# Recognizing an exposed strand in a NUDIX protein

A binder to the edge of a β-sheet faces a mixed chemical problem. It must satisfy backbone groups that are otherwise bonded to water, while accommodating the greasy and charged side chains that alternate beside them. Here the site belongs to a NUDIX domain-containing protein from Methanomethylophilus, and the binder is a 70-residue helical miniprotein. All structures and binding outcomes described here are computed, not measured.

Target sequence: MELKGVELRHTVSSALVCGGKVLYLKRPDHAHSFPGKISLVSGSVERGETPEEAARREISEETGISVGFPDAAGEEILVREGNIVWDVHPFLFRVPSEKVALNSENESFRWAVPGEIPEEELVDGVPGLVRSLLG

Starting binder sequence: QAMSDEELADIAYGLQSQGLPVTKSELRDIVENTDNPEVIRIIETFFEELGADSDDWMEEFREIRRRRRQ

Predicted structure:
């Protein structure tokens, strides 16, 4: 056995909903994980931050949208990628506008009805997460 | 709705590999319902590999197993 230990990393993943559509972001082709795949607004939980605080920070940084408290929190999902297990903390935020100001973290964005984007284009776990949060 | 032994085994084996997303409820269901020693071993190894970062999960896992042994 040459490989030992698995690292648990906490992330957030937020479904922003406006008018029945969810905000999806395309990851850069050079991303560390899931390059070129489509995800929700996501990022790592930083030291000293709660998952909810991380969600609000990532949404502001990546989309320019300011949000309050989440409208729902979903059940955590574990996603294994090599030696890393991602503990994903899901949140739902209903927002009043589709206006987005992307930063450089993502290549593009799309407001889409759940199910519209082929699942093979999405980061693993995103379709189930969306169904759970909106269900 | 209770998962079958086959479904429980599939989830457990996924934890050993780069695989399917798993929810906390699914892990709890496995821990509460499986009598398969191989599955139990896989889950114990998974949480041990995660170490202190899994303390909440590990504490719940140990409590369920303790209750079942009585």
């Amino acid at each position: 056995m040459e490989l030992k230990g698995v690292e648990l990393r906490h992330t957030v993943s937020s479904a922003l909903v406006c008018g029945g559509k969810v905000l999806y972001l395309k990851r850069p082709d050079h991303a560390h994980s899931f390059p070129g795949k489509i995800s929700l607004v996501s990022g790592s939980v930083e030291r000293g931050e709660t998952p909810e605080e991380a969600a609000r920070r990532e949404i502001s940084e990546e989309t320019g949208i300011s949000v309050g408290f989440p409208d729902a929190a979903g059940e955590e999902i574990l996603v294994r990628e090599g030696n890393i297990v991602w503990d994903v903390h899901p949140f739902l935020f209903r927002v009043p506008s589709e206006k987005v100001a992307l930063n450089s973290e993502n290549e593009s964005f799309r407001w889409a009805v759940p199910g519209e984007i082929p699942e093979e284009e999405l980061v693993d776990g995103v379709p189930g997460l969306v169904r759970s949060l909106l269900g | 709705q209770a998962m079958s032994d086959e479904e429980l085994a599939d989830i457990a084996y996924g934890l050993q590999s780069q695989g399917l997303p798993v929810t906390k409820s699914e892990l709890r269901d496995i821990v509460e319902n499986t009598d398969n020693p191989e599955v139990i071993r896989i889950i114990e190894t998974f949480f041990e590999e995660l170490g202190a970062d899994s303390d909440d999960w590990m504490e719940e896992f140990r409590e369920i197993r303790r209750r079942r042994r009585q």

In the starting model, the binder's Leu15, Val22 and Lys24 form backbone hydrogen bonds along the target segment from Glu76 to Arg80. The binder's third helix lies against target Val6, Leu8, Leu78 and Val85. Each step alters the working design, the best one so far, and is judged against it.

## The second helix and its neighbours

The first step combines Lys24Pro and Leu50Val. Binder Lys24 rests against target Glu75 and pairs its backbone with Glu76, while binder Leu50 covers target Leu8 and Val85. The pair may render the binder less potent than the working design. No reliable pose emerges, so explanations are tentative: proline has no amide hydrogen to donate, and valine is shorter than leucine and less suited to a helix. Neither is kept.

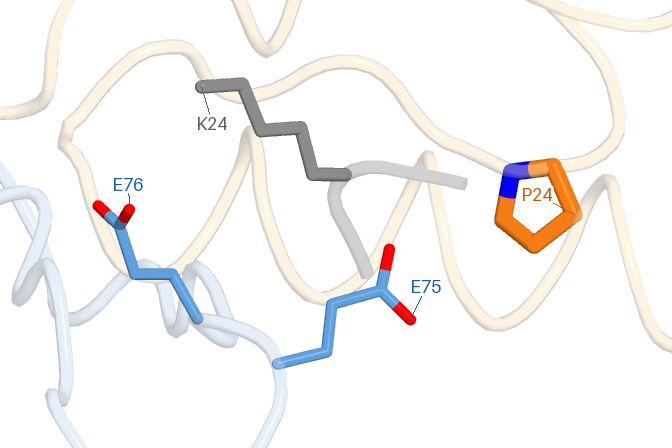
Lys24Pro near target Glu75 and Glu76, with the variant laid onto the earlier pose; the old side chain is gray, the new one orange and the target's residues blue. Only one of the repeated predictions is pictured each time, with dashes for its possible hydrogen bonds; only those that persist from model to model count as bonds in the text.

Leu27Trp enlarges a residue of the binder's second helix that only grazes target Leu78. Its predicted effect on binding is unfavorable. The model finds no dependable placement for the binder; perhaps the indole is too large for this space. Leucine stays.

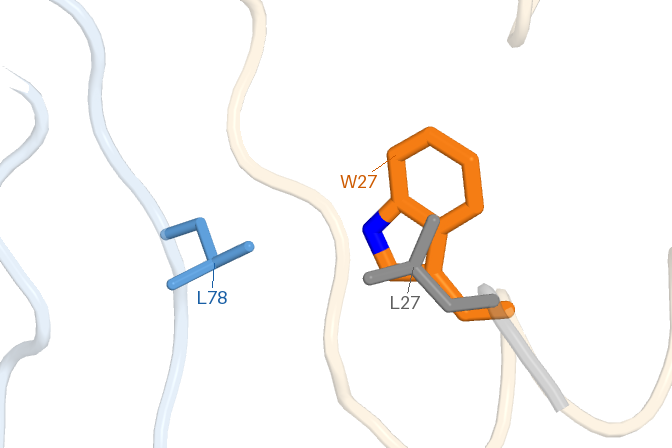
Leu27Trp beside target Leu78.

Next come Leu15Gln and Glu49Phe. Binder Leu15 makes a backbone hydrogen bond to target Arg80, and binder Glu49 lies against target Val6. Compared with the working design, this binder shows a loss of predicted affinity and is set aside. Its pose is again uncertain, and the effect of making one position polar cannot be separated from that of making the other aromatic.

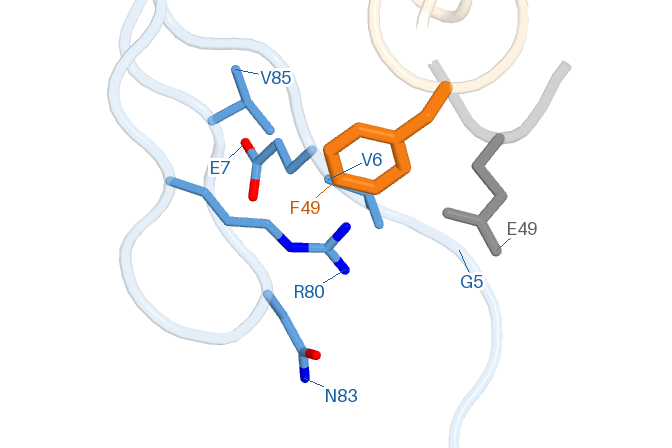
Glu49Phe, laid onto the earlier pose, among target Gly5, Val6, Glu7, Arg80, Asn83 and Val85.

Pro21Val and Thr23Ser alter the loop leading into the second helix. Binder Pro21 brushes target Ile77, Leu78, Val79 and Gly125, and binder Thr23 contacts target Glu75. The binder is predicted to remain about equally potent. Its new valine settles against target Val79, Asp124 and Gly125, and its Arg28 gains a salt bridge with Glu75, but the serine holds that glutamate only loosely. Gains and losses may cancel, and the working design is unchanged.

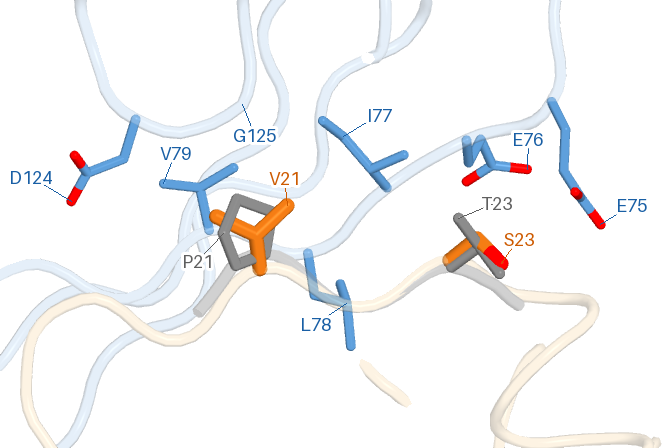
Pro21Val and Thr23Ser along target Glu75 to Val79, with Asp124 and Gly125.

Leu27Phe returns to the binder leucine at the margin of target Leu78. The calculation indicates essentially no effect on binding. The phenyl ring makes no lasting contact with the target, and a new backbone bond between binder Glu49 and target Val6 brings no evident benefit. Neither aromatic replacement at this position helps, and leucine is retained.

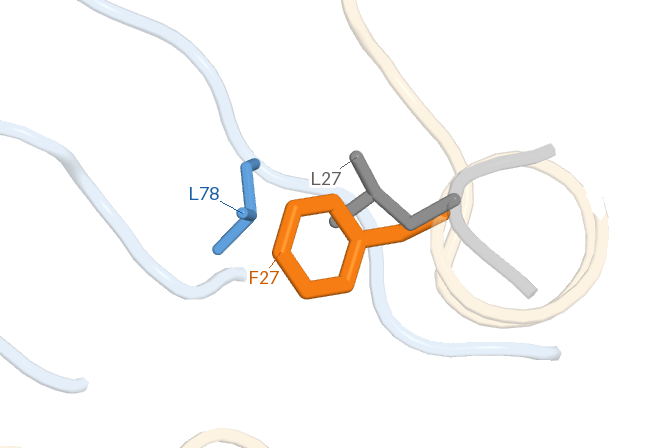
Leu27Phe beside target Leu78.

## The loop after the first helix and the face of the third

Gln18Asp puts a shorter, charged side chain where the binder's glutamine leans on target Glu81. In comparison to the working design, this binder shows a large gain in predicted affinity. Asp18 keeps the Glu81 contact and adds a hydrogen bond to the backbone of target Gly82. A short carboxylate is a good acceptor for a backbone amide and has little flexibility to lose, which probably outweighs the neighbouring negative charge. The bond from binder Glu49 to target Val6 also appears, but it accompanied no gain in the previous step. Asp18 enters the working design.

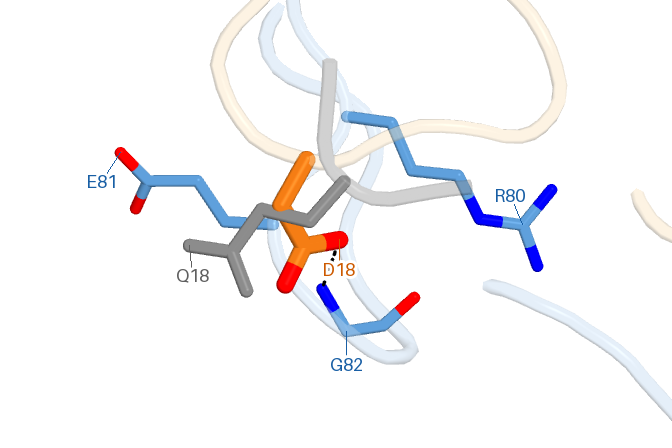
Gln18Asp with target Arg80, Glu81 and Gly82.

The following step pairs Glu49Asp with Asp53Arg. Binder Glu49 now packs and pairs backbones with target Val6 and forms a salt bridge to Arg80; binder Asp53 lightly touches target Val6, Glu7 and Leu8. These replacements may make the binder less potent. Asp49 merely skims target Leu3, Gly5 and Val6, and Arg53 finds no stable partner. Lost reach at position 49 is a plausible cause, although the arginine may share responsibility. Both are dropped.

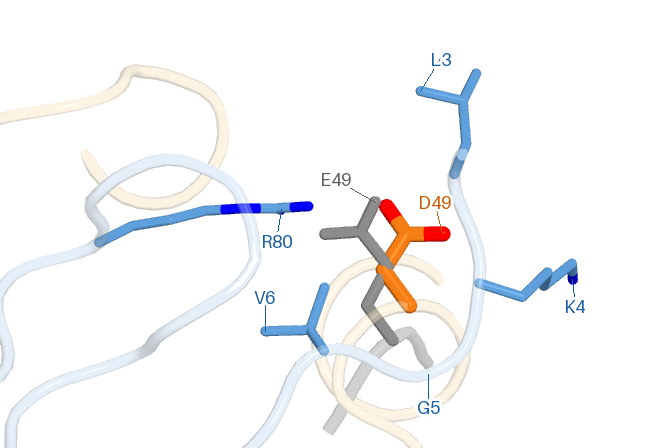
Glu49Asp near target Leu3 to Val6 and Arg80.

Leu20Phe and Ser54Ala affect two binder loops. Leu20 has only slight contact with target Leu78, and Ser54 has no persistent target contact. The predicted effect is favorable, and both are carried forward. Phe20 just reaches target Leu78 and Val79, Ala54 remains out of contact, and binder Leu50 gains packing against target Leu8. These contacts explain little; the replacements may instead steady the binder's own shape.

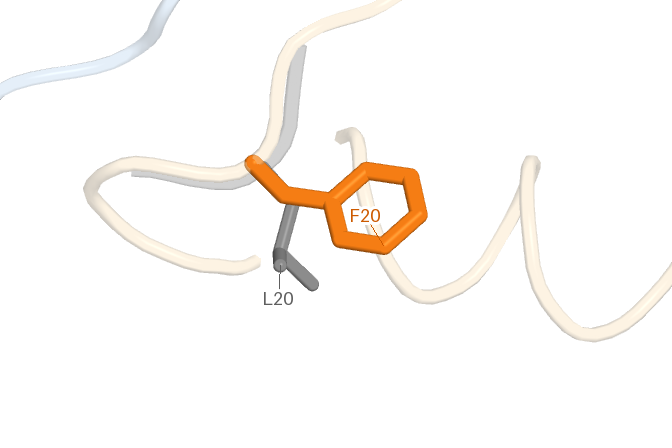
Leu20Phe, with no target residue close enough to be drawn.

Ser17Asp and Phe46Glu introduce two acids. Binder Ser17 sits at the fringe of target Arg80, while binder Phe46 covers target Leu78 and Val85. Against the working design, the variant shows a large loss of computed affinity and is discarded. Glu46 forms a salt bridge with target Arg80, but the hydrophobic packing disappears, as does binder Leu15's backbone bond to that arginine. Asp17 stays peripheral. An ion pair probably cannot repay the loss of a nonpolar contact here, though neither replacement is tested alone.

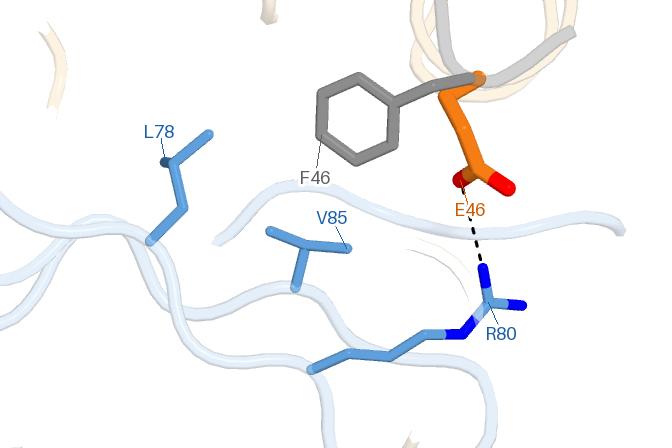
Phe46Glu with target Leu78, Arg80 and Val85.

Phe20Met exchanges the binder's ring, in light contact with target Leu78 and Val79, for a flexible chain. It may render the binder less potent than the working design. Methionine grazes the same two residues, so the contacts do not account for the difference. The ring may support the loop better, and it is kept.

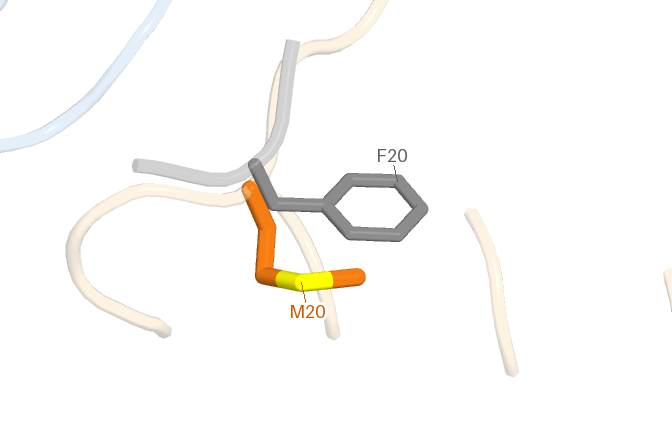
Phe20Met, with no target residue near enough to be drawn.

Phe20Met is then combined with Leu50Glu. Besides the marginal contacts of binder Phe20, this step involves binder Leu50, which lies on target Val6, Leu8 and Val85. The prediction is strongly unfavorable. Glu50 makes no steady target contact, and binder Asp53 leaves target Leu8, although binder Asp55 gains a hydrogen bond to target His10. Since Phe20Met alone costs less, the additional loss points to Leu50Glu, presumably because a carboxylate prefers water to this greasy patch. The variant is not retained.

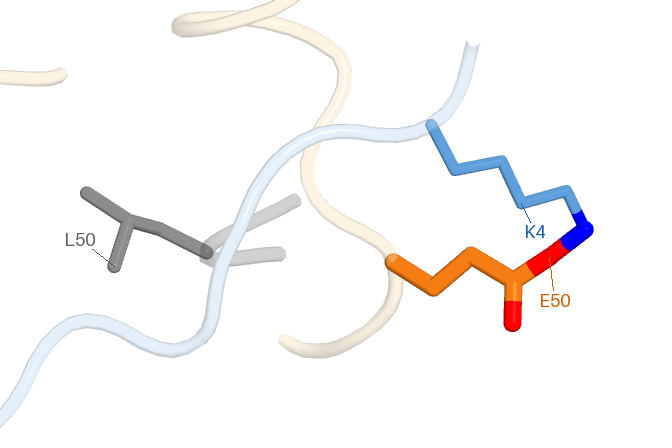
Leu50Glu near target Lys4, with the old binder laid onto the new pose.

Pro21Lys and Leu50Lys introduce positive charges where binder Pro21 rests on target Gly125 and binder Leu50 covers the same nonpolar patch. Relative to the working design, predicted affinity falls sharply, and both are rejected. There is no trustworthy pose to interpret. The result is consistent with position 50 tolerating neither charge, but losing the proline could also contribute.

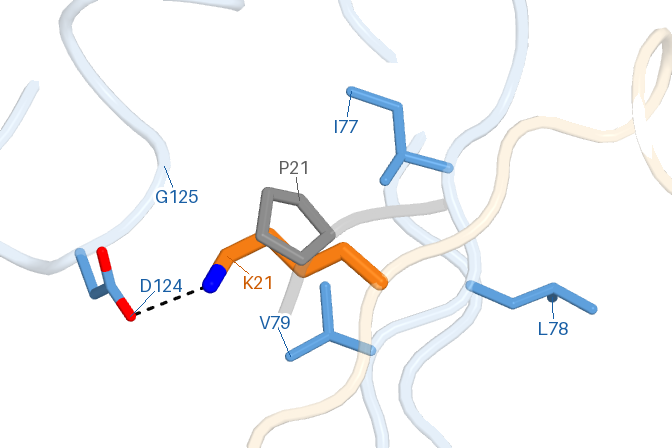
Pro21Lys near target Ile77, Leu78, Val79, Asp124 and Gly125.

## The pairing along the strand

Pro21Val now comes alone, replacing the binder ring that contacts target Gly125. It may leave the binder less potent. Valine packs more widely, on target Val79, Asp124 and Gly125, and binder Phe20 gains packing and a backbone bond with target Arg80. However, binder Asp18 loses its packing on target Glu81, and binder Glu49 loses its salt bridge. The loop seems to rearrange without proline, trading contacts. That trade was about neutral alongside Thr23Ser, before Asp18 and Phe20 were present, so its cost may depend on context. Proline remains.

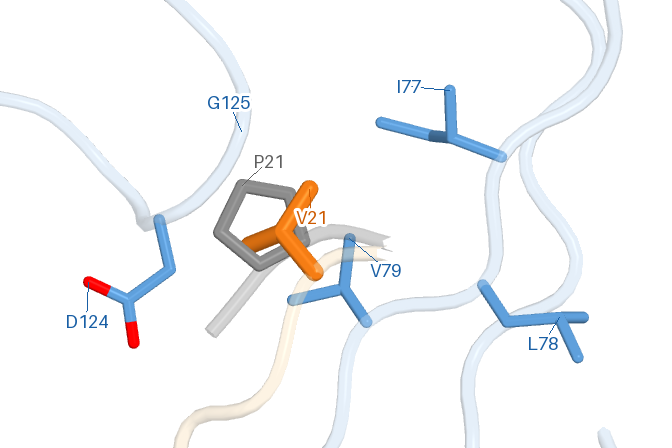
Pro21Val near target Ile77, Leu78, Val79, Asp124 and Gly125.

Lys24Arg and Phe46Leu each preserve the general character of a side chain. Binder Lys24 lies against target Glu75, and binder Phe46 against target Leu78 and Val85. The computed effect on binding is favorable, and both join the working design. Arg24 keeps the Glu75 contact and engages target Glu76 through both a backbone hydrogen bond and a salt bridge. Leu46 turns to target Leu3, as do binder Gln16 and Thr45. Gln16 takes over the bond to target Arg80 from binder Leu15, while binder Glu49's salt bridge is lost. The guanidinium's fit to the acidic pair and the new packing on Leu3 may both contribute.

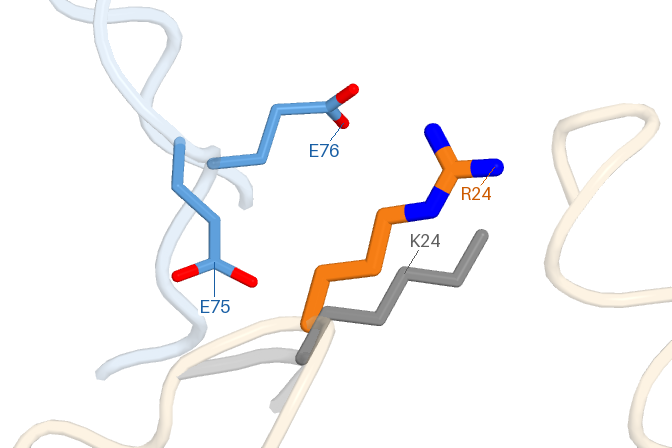
Lys24Arg with target Glu75 and Glu76.

Arg24His replaces the binder arginine that spans target Glu75 and Glu76. Compared with the working design, the binder shows a large loss of predicted affinity. His24 retains the backbone bond and packs on Glu76, but loses the salt bridge and the Glu75 contact. Binder Gln16 also releases target Leu3 and Arg80. Histidine is short and mostly uncharged at neutral pH, so the result suggests that backbone pairing needs the support of a long cation here. Arginine stays.

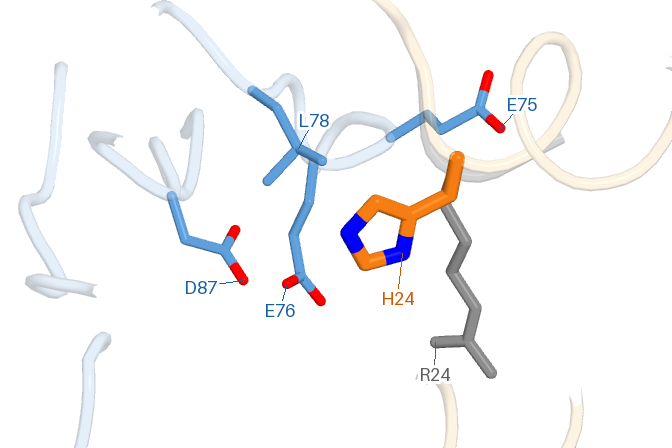
Arg24His with target Glu75, Glu76, Leu78 and Asp87.

Gly19Arg and Thr34Ser alter two loop residues. Binder Gly19 pairs its backbone with target Arg80, whereas binder Thr34 has no steady target contact. Together they may render the binder less potent, and neither is adopted. Neither new residue holds on to the target. Binder Asp18 gains a salt bridge to Arg80 but loses its packing on target Glu81, and binder Gln16 loses its contacts with target Leu3 and Arg80. Glycine may permit a backbone turn that arginine adopts poorly.

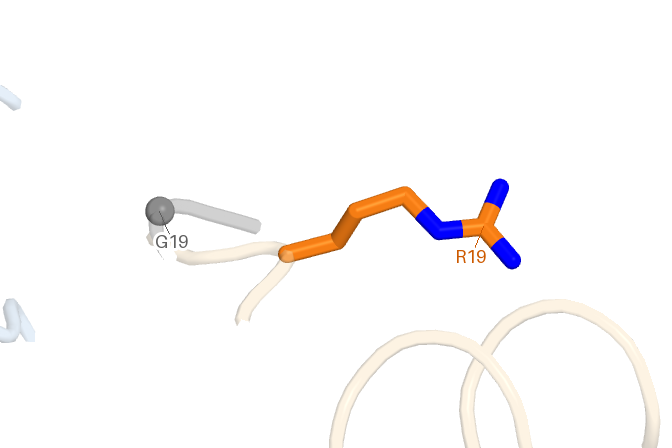
Gly19Arg, with the old binder laid onto the new pose and no target residue close enough to be drawn.

Pro21Val and Val22Ile change adjacent binder residues: Pro21 sits on target Gly125, and Val22 pairs its backbone with target Leu78. The predicted effect is strongly unfavorable. Val21 spreads over target Ile77, Val79, Asp124 and Gly125, and Ile22 keeps the backbone bond while adding packing on Leu78. Yet binder Asp18 loses its packing on target Glu81, and binder Arg24 slips from target Glu75. Extra central contacts apparently disturb both ends of the segment. The pair is discarded.

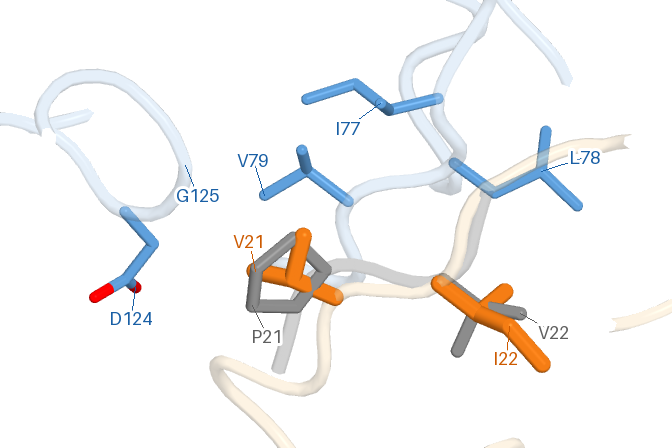
Pro21Val and Val22Ile near target Ile77, Leu78, Val79, Asp124 and Gly125.

Gly19Arg and Val22Ile affect the binder residues that pair with the backbones of target Arg80 and Leu78, respectively. Against the working design, this binder shows a large loss of modelled affinity and is not kept. Ile22 again bonds and packs with Leu78, but Arg19 has no stable contact. Binder Asp18 loses both target Glu81 and Gly82, and binder Arg24 again leaves target Glu75. Both Ile22 variants fare worse than related variants lacking it, suggesting that its extra carbon displaces the loop, although it is never tested alone.

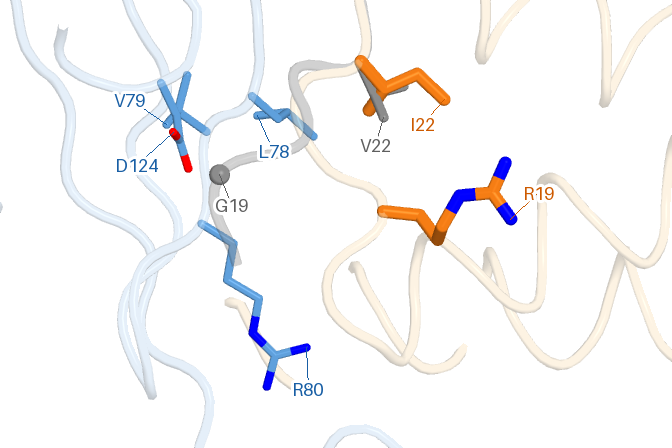
Val22Ile and Gly19Arg near target Leu78, Val79, Arg80 and Asp124.

## The interface as a whole

The best design overall carries Gln18Asp, Leu20Phe, Lys24Arg, Phe46Leu and Ser54Ala. It is predicted to bind far better than the starting design, with a confidently modelled interface.

Final binder sequence: QAMSDEELADIAYGLQSDGFPVTRSELRDIVENTDNPEVIRIIETLFEELGADADDWMEEFREIRRRRRQ

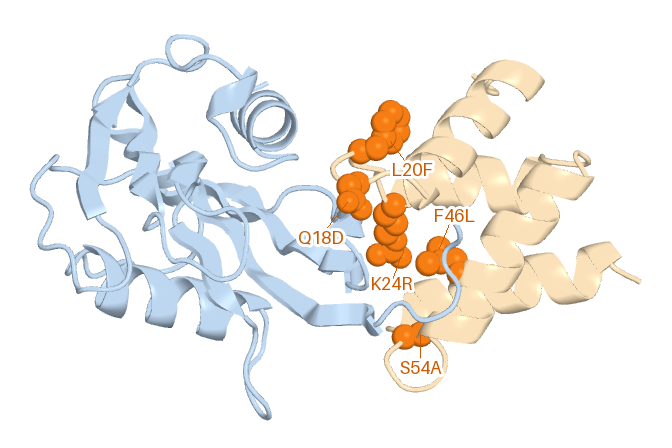
The final complex, with the target pale blue, the binder pale orange and the side chains that differ from the start as orange spheres.

The predictions favor backbone pairing from binder Gly19, Val22 and Arg24 to target Arg80, Leu78 and Glu76, secured by a polar side chain at each end. At binder position 18, they favor a short acceptor, aspartate, for the backbone of target Gly82. At position 24, they favor a long cation, arginine, for target Glu75 and Glu76. Between these anchors, the preferred binder residues are glycine at 19, phenylalanine at 20, proline at 21 and valine at 22.

On the binder's third helix, the predictions favor leucines at 46 and 50, facing target Leu3 and Leu8, and a full-length glutamate at 49 beside target Val6. They argue against an acid at 46, either charge at 50, proline or histidine at 24, and tryptophan at 27, though several of these were tried only in pairs. They also caution against adding contacts in the middle of the loop at the expense of its two anchors.